# Mutating an antibody Fv against SdhE

The target was the FAD assembly factor SdhE from Suttonella.

Target sequence: MNPRLKWLCRRGMKELDLLMESYLQQDYPQASKARQVAFEKLLGYQDPLILDLLFGRERDADAEVQALIDILHDYQVAKAGE

Starting Fv, numbered sequentially along each chain: VH: EVQLVQSGGDLVQPGGSLRLSCAVSGFTGSAPLMTWVRQAPGRGLEWVSLIFIFNIIFYADSVKGRFTISRDNSKNTLYLQMNSLRVEDTAVYYCARGQRTDKGRYVPAYWGQGTLVTVSS VL: DIQMTQSPSALSASVGDRVTITCQASQDIRDLLNWYQQKPGKAPKLLIYDADSLETGVPSRFSGGGSGTDFTFTISSLQPEDIATYYCHQTRSTPQTFGQGTKVELK

A model of the two together, with the target as the first chain:
């Protein structure tokens, strides 16, 4: 796991830290290059914007970032079922 | 068919505690967003709290520090732990489940039938 | 916090009348506004979401409109079963506030 990316997952909001680290560990290594770039772009956003995207209050013009946001909703639901 | 079955309402004295439950059926897995909304007798609806994906939680200022929202995903059940209750917390408490719209937003679309909490001195 | 102000607080109308309720947000909430119907002793029922989208199974005489800060809810031809209290609700930010309600009565 890339140490720089692991450090960027640390945001000061524990819920987002967990979300970002889980994706980085479990899905990022097998993701397409386009999806990896989208995740790195998402990591560059400030937490209020990430929350607005997750709640659907905002939509990202970058279709790959928006697709990732949509996947993250399913990620929590699927993991919670374990 | 989605059902939200509520329980735990009671008569309590000021300073007391109570735990409300809201059991959700008709879905596989956990609900992404759940909400508590209350209504004092003869009054309007007041948002109380929500719990979202990854346990992202928000509270109304009037209950912050006294109420705790939580859920048990294995039982698909939402809870509201109410401590340090006040007379002004007297209300019917509703749980609601958010439905994600085609615009990606969550709207409280499925509601429990409410449970009465009475706080009296 | 975003305050939601409904007008009027109560109205009386006859069967067949057009009923209009307004809701004003203290800040821009775009289209993140919902309308609920509540009858005595019952939970709220979602009628309109995203300002103007009709919930499944809701009669087409109900409609919503507006964006930003000014919103309307309309019953095109009031029916006896529409006697209820109506609430607007914003989800742009927490706390997710409701309007104070509008009680619709039969004249």
């Amino acid at each position: 796991m890339n140490p720089r990316l692991k450090w960027l997952c640390r945001r000061g909001m524990k819920e987002l830290d967990l979300l970002m680290e889980s994706y980085l560990q479990q899905d990022y290594p097998q993701a397409s290059k386009a999806r990896q770039v989208a995740f790195e772009k998402l990591l560059g956003y400030q937490d209020p914007l990430i929350l607005d995207l997750l709640f659907g209050r905002e939509r990202d013009a970058d279709a790959e970032v928006q697709a990732l946001i949509d996947i993250l909703h399913d990620y929590q639901v699927a993991k919670a079922g374990e | 068919e989605v059902q939200l079955v509520q329980s735990g309402g009671d008569l309590v004295q000021p300073g007391g505690s109570l735990r409300l439950s809201c059991a959700v059926s008709g879905f596989t897995g956990s609900a992404p967003l759940m909400t508590w909304v209350r209504q004092a007798p003869g009054r309007g609806l007041e948002w109380v709290s929500l719990i979202f994906i990854f346990n992202i939680i928000f509270y109304a200022d009037s209950v912050k520090g006294r109420f705790t929202i939580s859920r048990d995903n294995s039982k698909n059940t939402l809870y509201l732990q109410m401590n340090s209750l006040r007379v002004e917390d007297t209300a019917v408490y509703y749980c609601a489940r958010g439905q994600r719209t085609d615009k990606g937003r969550y709207v409280p679309a499925y509601w429990g039938q409410g449970t009465l909490v009475t706080v009296s001195s | 916090d975003i305050q939601m102000t409904q007008s009027p607080s109560a109205l009386s109308a006859s069967v067949g009348d057009r009923v209009t309720i307004t809701c004003q947000a203290s800040q821009d909430i775009r289209d993140l506004l919902n309308w609920y119907q509540q009858k005595p002793g019952k939970a709220p029922k979602l009628l309109i979401y995203d300002a103007d989208s009709l919930e499944t199974g809701v009669p087409s005489r109900f409609s919503g409109g507006g964006s930003g800060t000014d919103f309307t809810f309309t019953i095109s031809s009031l029916q006896p079963e529409d006697i209820a209290t109506y609430y607007c609700h914003q989800t742009r930010s927490t706390p997710q506030t409701f309007g104070q309600g509008t009680k619709v009565e039969l004249k």

All structures and binding effects were computer predictions, not measurements.

## Heavy-chain p.Asn55Asp + light-chain p.Arg30Lys

This mutant ranked better than the starting design and became the template for further mutation. In CDR-L1, Lys30 kept the arginine's positive charge, its salt bridge to target Glu58 and its hydrogen bond to the target's Arg57 backbone. In CDR-H2, Asp55 only grazed target Glu15, as the asparagine had. These unchanged contacts did not explain the gain.

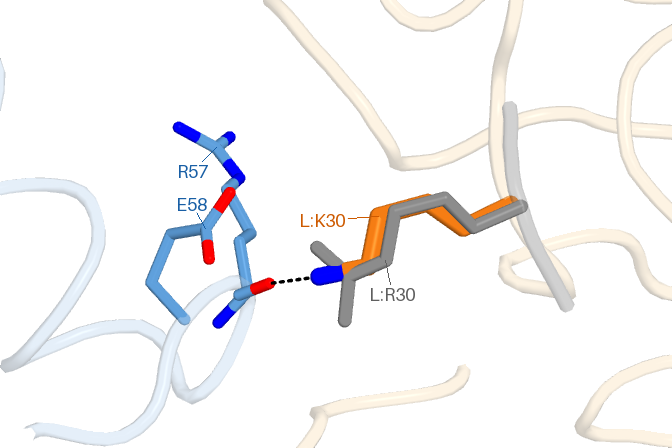
Light-chain p.Arg30Lys, with the old side chain in gray, the new one in orange and target Arg57 and Glu58 in blue. The close-ups each come from a single predicted structure, whose polar contacts are dashed; the text counts only contacts that most of the models share.

## Heavy-chain p.Ser30Arg + heavy-chain p.Tyr106Pro + light-chain p.Arg92Lys

The combination was computed to be highly unfavorable, and no reliable complex emerged. In the template, heavy-chain Ser30 was peripheral, while heavy-chain Tyr106 packed against and hydrogen-bonded to target His73. Light-chain Arg92 formed salt bridges with target Asp52 and Glu58. Proline may have distorted CDR-H3, or lysine may have spanned the acids less well than arginine's broad guanidinium group.

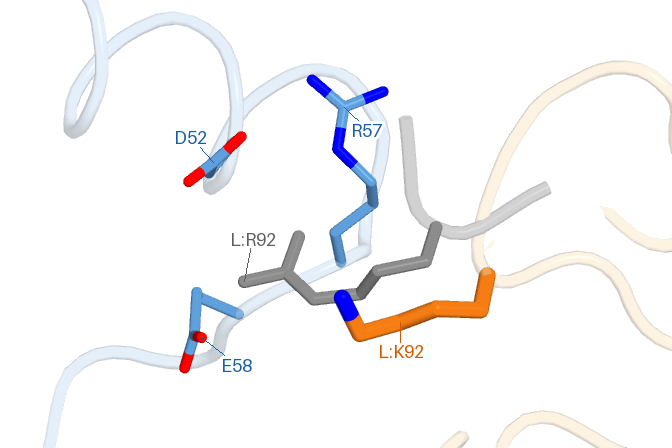
Light-chain p.Arg92Lys beside target Asp52, Arg57 and Glu58.

## Heavy-chain p.Ile56Leu + heavy-chain p.Tyr106Lys

This mutant was expected to be a weaker binder than the template. Heavy-chain Leu56 still rested against target Met13, Glu15 and Leu51, and heavy-chain Lys106 kept the packing and hydrogen bond with target His73. The losses lay elsewhere: heavy-chain Arg100 stopped packing against that histidine, and light-chain Arg92 lost its salt bridge to target Glu58. Mutations that preserved their own contacts apparently unsettled others.

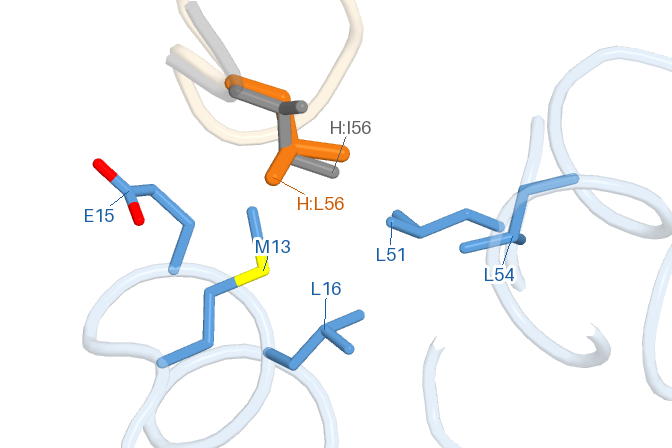
Heavy-chain p.Ile56Leu among target Met13, Glu15 and Leu51.

## Heavy-chain p.Ile53Val + light-chain p.Leu32Ser

The pair ranked far worse, and the mutant could not be placed confidently on the target. Heavy-chain Ile53 had lain against target His73, and light-chain Leu32 against target Arg57. Both replacements were smaller, and serine was also polar, so lost nonpolar packing was a plausible cause at either site.

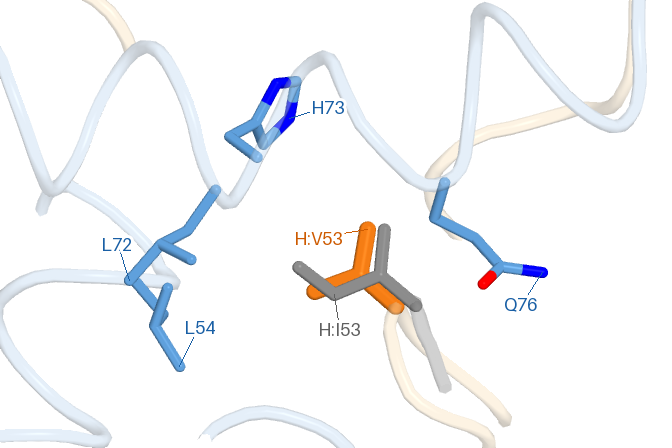
Heavy-chain p.Ile53Val, overlaid on the template's pose, near target Leu54, His73 and Gln76.

## Heavy-chain p.Pro32Lys + light-chain p.Thr91Ile + light-chain p.Gln96Glu

These mutations were predicted to be very helpful, and all three entered the template. In CDR-H1, Pro32 had only brushed target His73 and Val77. The longer, positive Lys32 packed against target His73 and Asp74 and formed a salt bridge with the latter.

In CDR-L3, Ile91 retained the hydrogen bond to target Arg57, which came from the binder's backbone. Light-chain Glu96 made no lasting contact, where glutamine had skimmed the same arginine. The lysine offered the most visible explanation, but its contribution was not isolated.

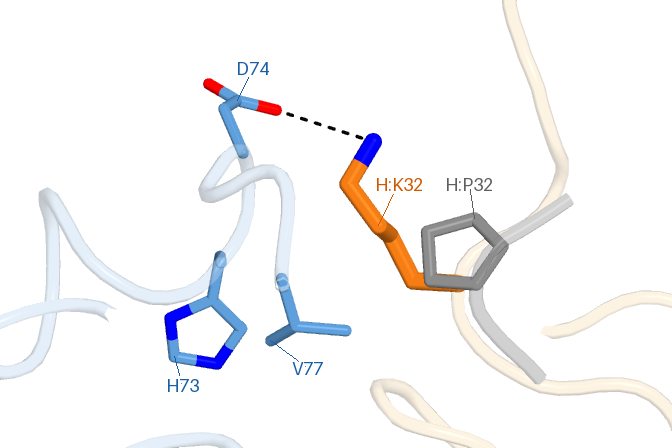
Heavy-chain p.Pro32Lys beside target His73, Asp74 and Val77.

## Heavy-chain p.Asp55Lys + heavy-chain p.Tyr106Arg

Against the new template, this mutant ranked worse. Heavy-chain Lys55 and Phe54 now packed against target Glu15, and heavy-chain Arg106 stayed against target His73. However, heavy-chain Leu33, Ile56 and Arg105 lost their packing with target Phe55, Glu15 and Gly56, respectively. Placing a positive charge beside an acid produced no salt bridge, and the scattered losses may have outweighed the added contact.

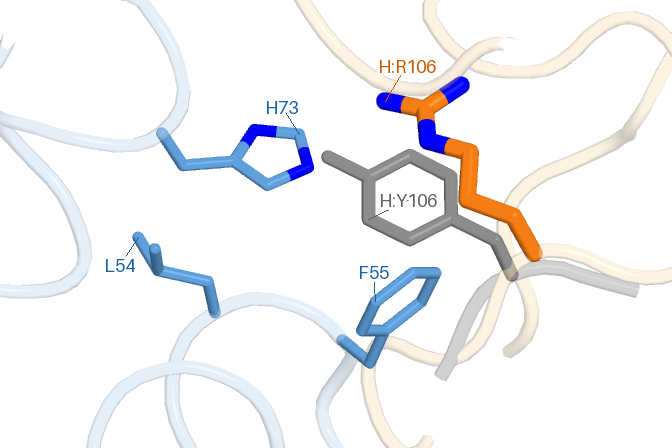
Heavy-chain p.Tyr106Arg near target Leu54, Phe55 and His73.

## Heavy-chain p.Phe52Tyr + heavy-chain p.Lys103Val

The two mutations were computed to be unfavorable together. With its added hydroxyl, heavy-chain Tyr52 hydrogen-bonded to target His73 and the target's Leu54 backbone, and it kept packing against target Phe55 but not Leu54. Heavy-chain position 103 remained marginal.

Meanwhile, heavy-chain Leu33 came off target Phe55, and heavy-chain Arg100 lost its salt bridge to target Asp70 and its packing with target His73. A buried hydroxyl must give up its bonds to water, so the new hydrogen bonds may have offered little compensation.

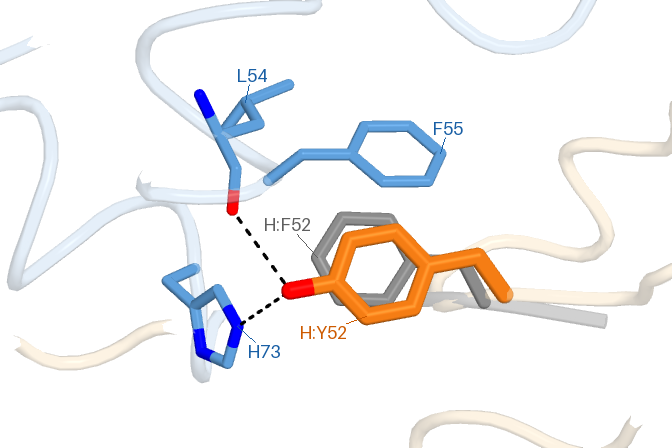
Heavy-chain p.Phe52Tyr among target Leu54, Phe55 and His73.

## Heavy-chain p.Leu50Val + heavy-chain p.Ile56Pro

A much weaker binder was expected from this pair, which gave no trustworthy model of the complex. In CDR-H2, Leu50 had contacted target Phe55, while Ile56 had covered target Met13, Glu15, Leu51 and Phe55. Shortening one side chain and constraining the backbone with proline could have spoiled the fit to this largely hydrophobic patch.

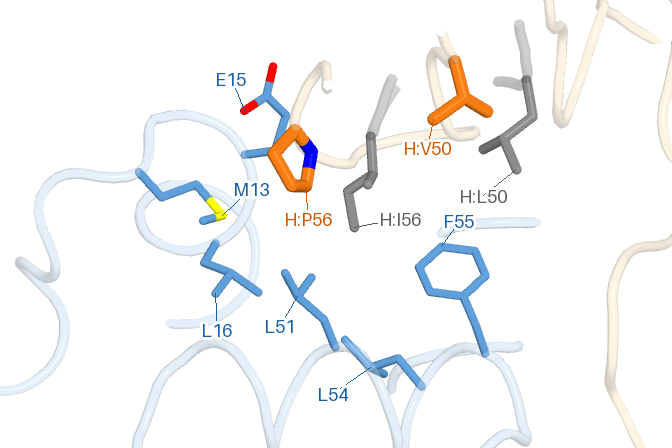
Heavy-chain p.Leu50Val + heavy-chain p.Ile56Pro near target Met13, Glu15, Leu51 and Phe55.

## Heavy-chain p.Ile56Tyr + heavy-chain p.Tyr106Ala + light-chain p.Ser93Ile

This set was predicted to be very harmful and left the binding mode uncertain. Tyrosine may have been too bulky for the place heavy-chain Ile56 occupied beside target Met13 and Leu51. Heavy-chain Ala106 lacked the ring that had met target His73, and light-chain Ile93 added bulk where serine had just reached target Arg57. The effects could not be separated.

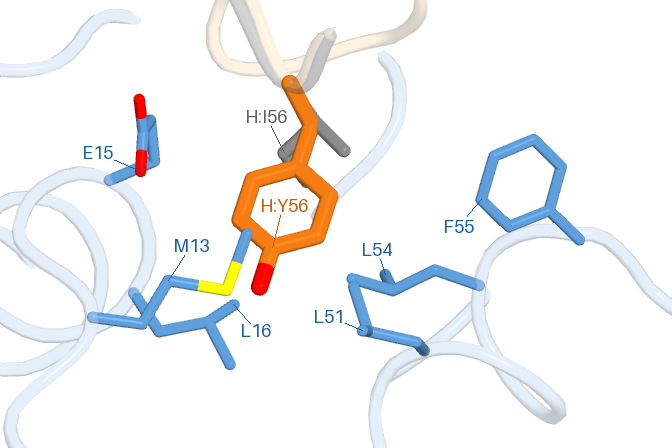
Heavy-chain p.Ile56Tyr, overlaid on the template's pose, near target Met13, Glu15, Leu51 and Phe55.

## Heavy-chain p.Gly29Ser + heavy-chain p.Tyr106Ser

This mutant was expected to be a stronger binder and replaced the template. Heavy-chain position 29 had no persistent target contact before or after. Heavy-chain Ser106 only grazed target Phe55 and His73, giving up the tyrosine's packing against the histidine, and heavy-chain Lys32 lost its salt bridge to target Asp74.

The contacts therefore did not account for the improvement, although they suggested that neither the ring nor that bridge was essential. Replacing a flexible glycine might have steadied CDR-H1.

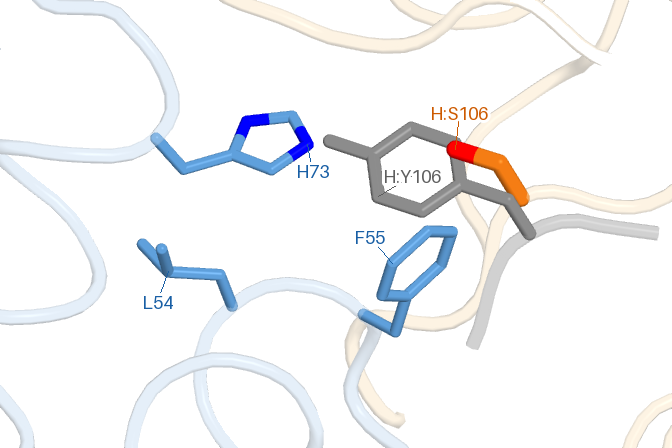
Heavy-chain p.Tyr106Ser near target Leu54, Phe55 and His73.

## Heavy-chain p.Phe52Ile + light-chain p.Leu32Ile + light-chain p.Arg92Phe

The triple mutant ranked far worse than the updated template and had no dependable pose. Heavy-chain Phe52 had nestled against target Leu54, Phe55 and His73, and light-chain Leu32 against target Arg57. Isoleucine, which branches close to the backbone, may have fitted either place poorly. Phenylalanine also had no charge to sustain light-chain Arg92's salt bridges with target Asp52 and Glu58.

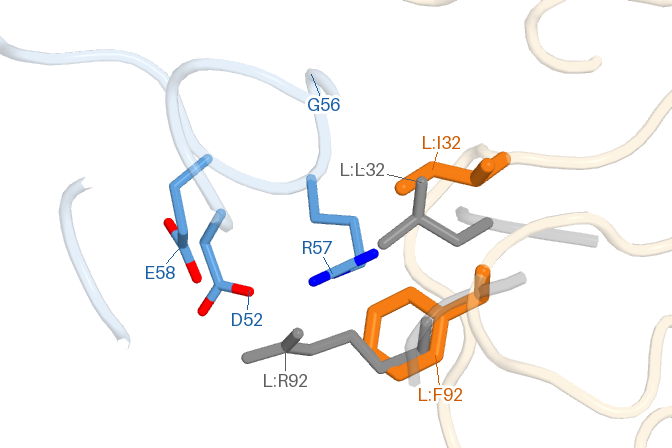
Light-chain p.Leu32Ile + light-chain p.Arg92Phe beside target Asp52, Arg57 and Glu58.

## Heavy-chain p.Phe52Tyr + heavy-chain p.Arg100Asn

This pairing was computed to be strongly unfavorable. In CDR-H3, Arg100 had formed a salt bridge with target Asp70 while packing against and hydrogen-bonding to target His73. The short, neutral asparagine held no stable contact. Heavy-chain Tyr52 hydrogen-bonded to the target's Leu54 backbone but no longer packed against the histidine.

Heavy-chain Lys32 regained its bridge to target Asp74 without rescuing the mutant. Both mutants carrying heavy-chain Tyr52 lost the bridge to target Asp70, which suggested that it mattered, though the tyrosine may have had its own cost.

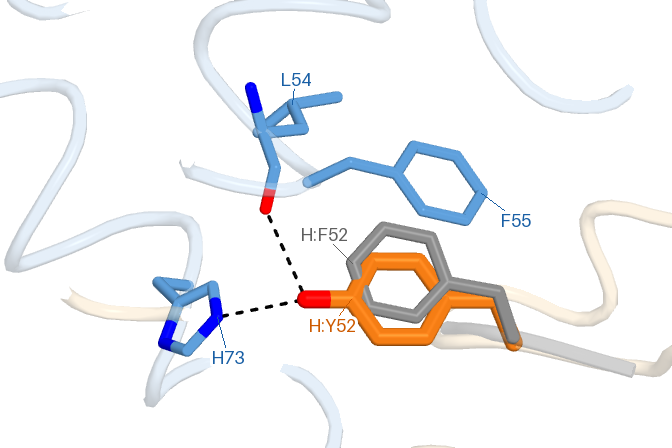
Heavy-chain p.Phe52Tyr with target Leu54, Phe55 and His73.

## Heavy-chain p.Lys32Tyr + light-chain p.Lys30Gly + light-chain p.Ile91Arg

Together these were predicted to be severely harmful, and no convincing complex was obtained. Glycine removed the light-chain lysine that had paired with target Glu58. Light-chain Arg91 introduced a possibly repulsive charge at a position that had bonded to target Arg57. Heavy-chain Tyr32 put a rigid ring where a flexible lysine had lain against target His73. Any of these could have contributed.

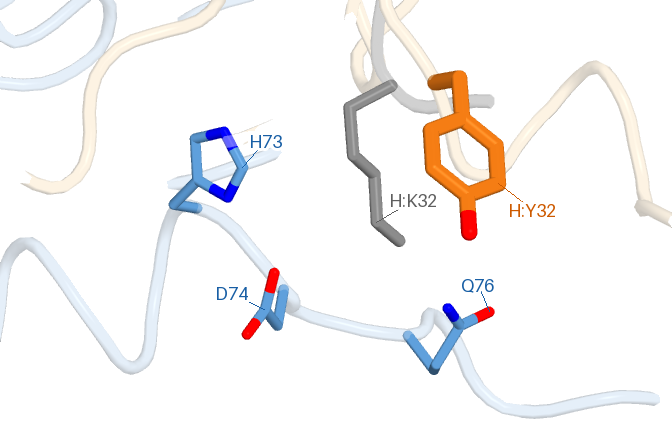
Heavy-chain p.Lys32Tyr, overlaid on the template's pose, near target His73, Asp74 and Gln76.

## Heavy-chain p.Asp55Gly + heavy-chain p.Arg100Lys + heavy-chain p.Ser106Asn

The result was expected to be a far weaker binder, with its position on the target unresolved. Heavy-chain Asp55 and Ser106 had made only glancing contacts, leaving heavy-chain Arg100 as the obvious suspect. Lysine kept the charge but perhaps could not engage target Asp70 and His73 together. The glycine might also have loosened CDR-H2.

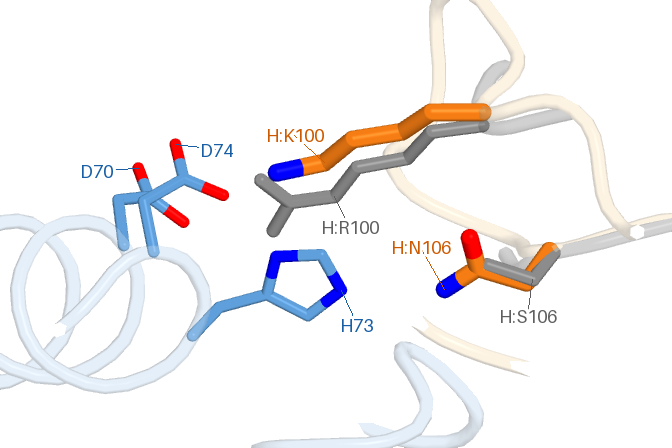
Heavy-chain p.Arg100Lys + heavy-chain p.Ser106Asn, overlaid on the template's pose, near target Asp70, His73 and Asp74.

## Light-chain p.Arg92Asn + light-chain p.Thr94Tyr

This mutant ranked worse. Light-chain Tyr94 packed against target Phe55 and hydrogen-bonded to target Arg57, which threonine had scarcely reached. Light-chain Asn92 removed a like-charge encounter with that arginine, but forfeited the salt bridges to target Asp52 and Glu58. The backbone hydrogen bonds from light-chain positions 91 and 92 to target Arg57 also disappeared, as did heavy-chain Arg100's hydrogen bond to target His73. The old polar network seemed worth more than the new contacts.

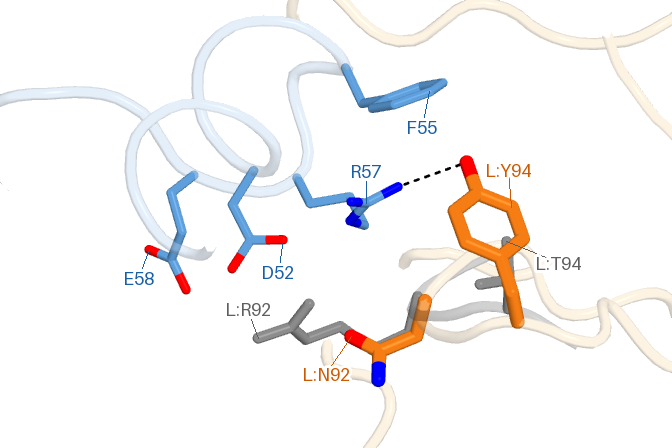
Light-chain p.Arg92Asn + light-chain p.Thr94Tyr beside target Asp52, Phe55, Arg57 and Glu58.

## Heavy-chain p.Ala31Pro + heavy-chain p.Arg105Ala

These mutations were predicted to be harmless but brought no clear gain, so the template was retained. Heavy-chain position 31 made no regular target contact with either residue. Heavy-chain Arg105 had packed against target Gly56 and hydrogen-bonded to its backbone, whereas alanine merely brushed target Phe55 and Gly56. Heavy-chain Arg100 also lost its hydrogen bond to target His73. Those contacts appeared dispensable, unless the proline offset their loss.

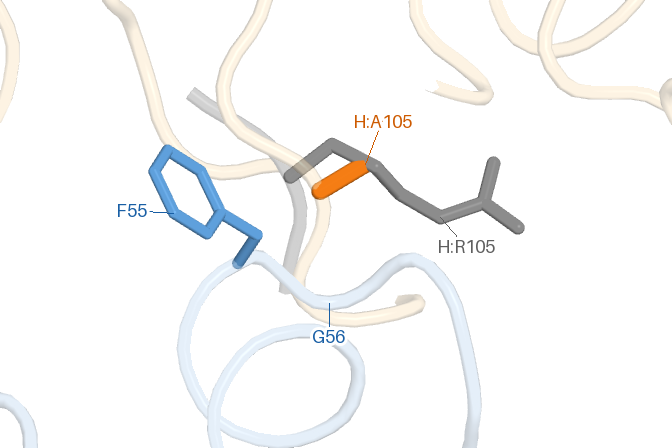
Heavy-chain p.Arg105Ala beside target Phe55 and Gly56.

## The final design

The best design carried heavy-chain p.Gly29Ser + p.Pro32Lys + p.Asn55Asp + p.Tyr106Ser and light-chain p.Arg30Lys + p.Thr91Ile + p.Gln96Glu. It ranked far better than the starting Fv, and its interface was modelled with confidence.

Final sequence: VH: EVQLVQSGGDLVQPGGSLRLSCAVSGFTSSAKLMTWVRQAPGRGLEWVSLIFIFDIIFYADSVKGRFTISRDNSKNTLYLQMNSLRVEDTAVYYCARGQRTDKGRSVPAYWGQGTLVTVSS VL: DIQMTQSPSALSASVGDRVTITCQASQDIKDLLNWYQQKPGKAPKLLIYDADSLETGVPSRFSGGGSGTDFTFTISSLQPEDIATYYCHQIRSTPETFGQGTKVELK

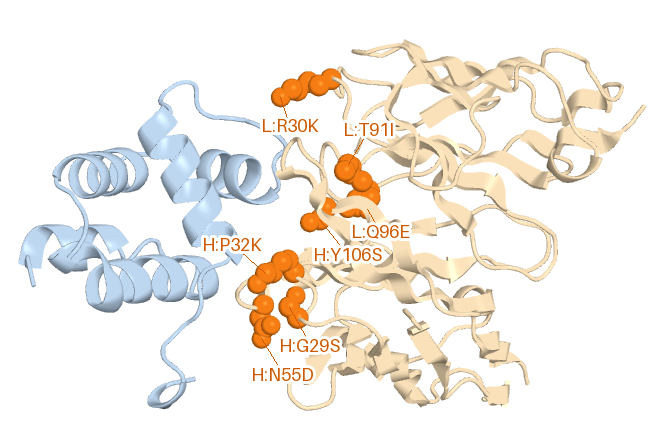
The final complex, with the target in pale blue, the binder in pale orange and the side chains that differ from the start as orange spheres.

## What the predictions favored against SdhE

Because mutations always came in groups, the preferences at single positions remained inferences. The predictions favored a hydrophobic heavy-chain center, with Leu33, Leu50, Phe52 and Phe58 around target Phe55. Beside it, heavy-chain Ile53 met target Leu54 and His73, heavy-chain Ile56 covered target Met13 and Leu51, and heavy-chain Phe54 reached target Leu18, Leu19, Tyr75 and Val77. Heavy-chain positions 33, 54 and 58 were never varied.

Around this center, they favored long, positive side chains facing the target's acids: heavy-chain Arg100 for Asp70, light-chain Arg92 for Asp52 and Glu58, and lysine or arginine at light-chain position 30 for Glu58. Target Arg57 was held by light-chain Leu32 and the CDR-L3 backbone, while heavy-chain Lys32 lay against target His73. Small residues could be accommodated at heavy-chain positions 105 and 106.

The predictions disfavored combinations that shrank, reshaped or added a hydroxyl to the hydrophobic CDR-H2 residues, or put proline at a contacting position. They also went against every mutant that replaced heavy-chain Arg100 or light-chain Arg92, even with lysine.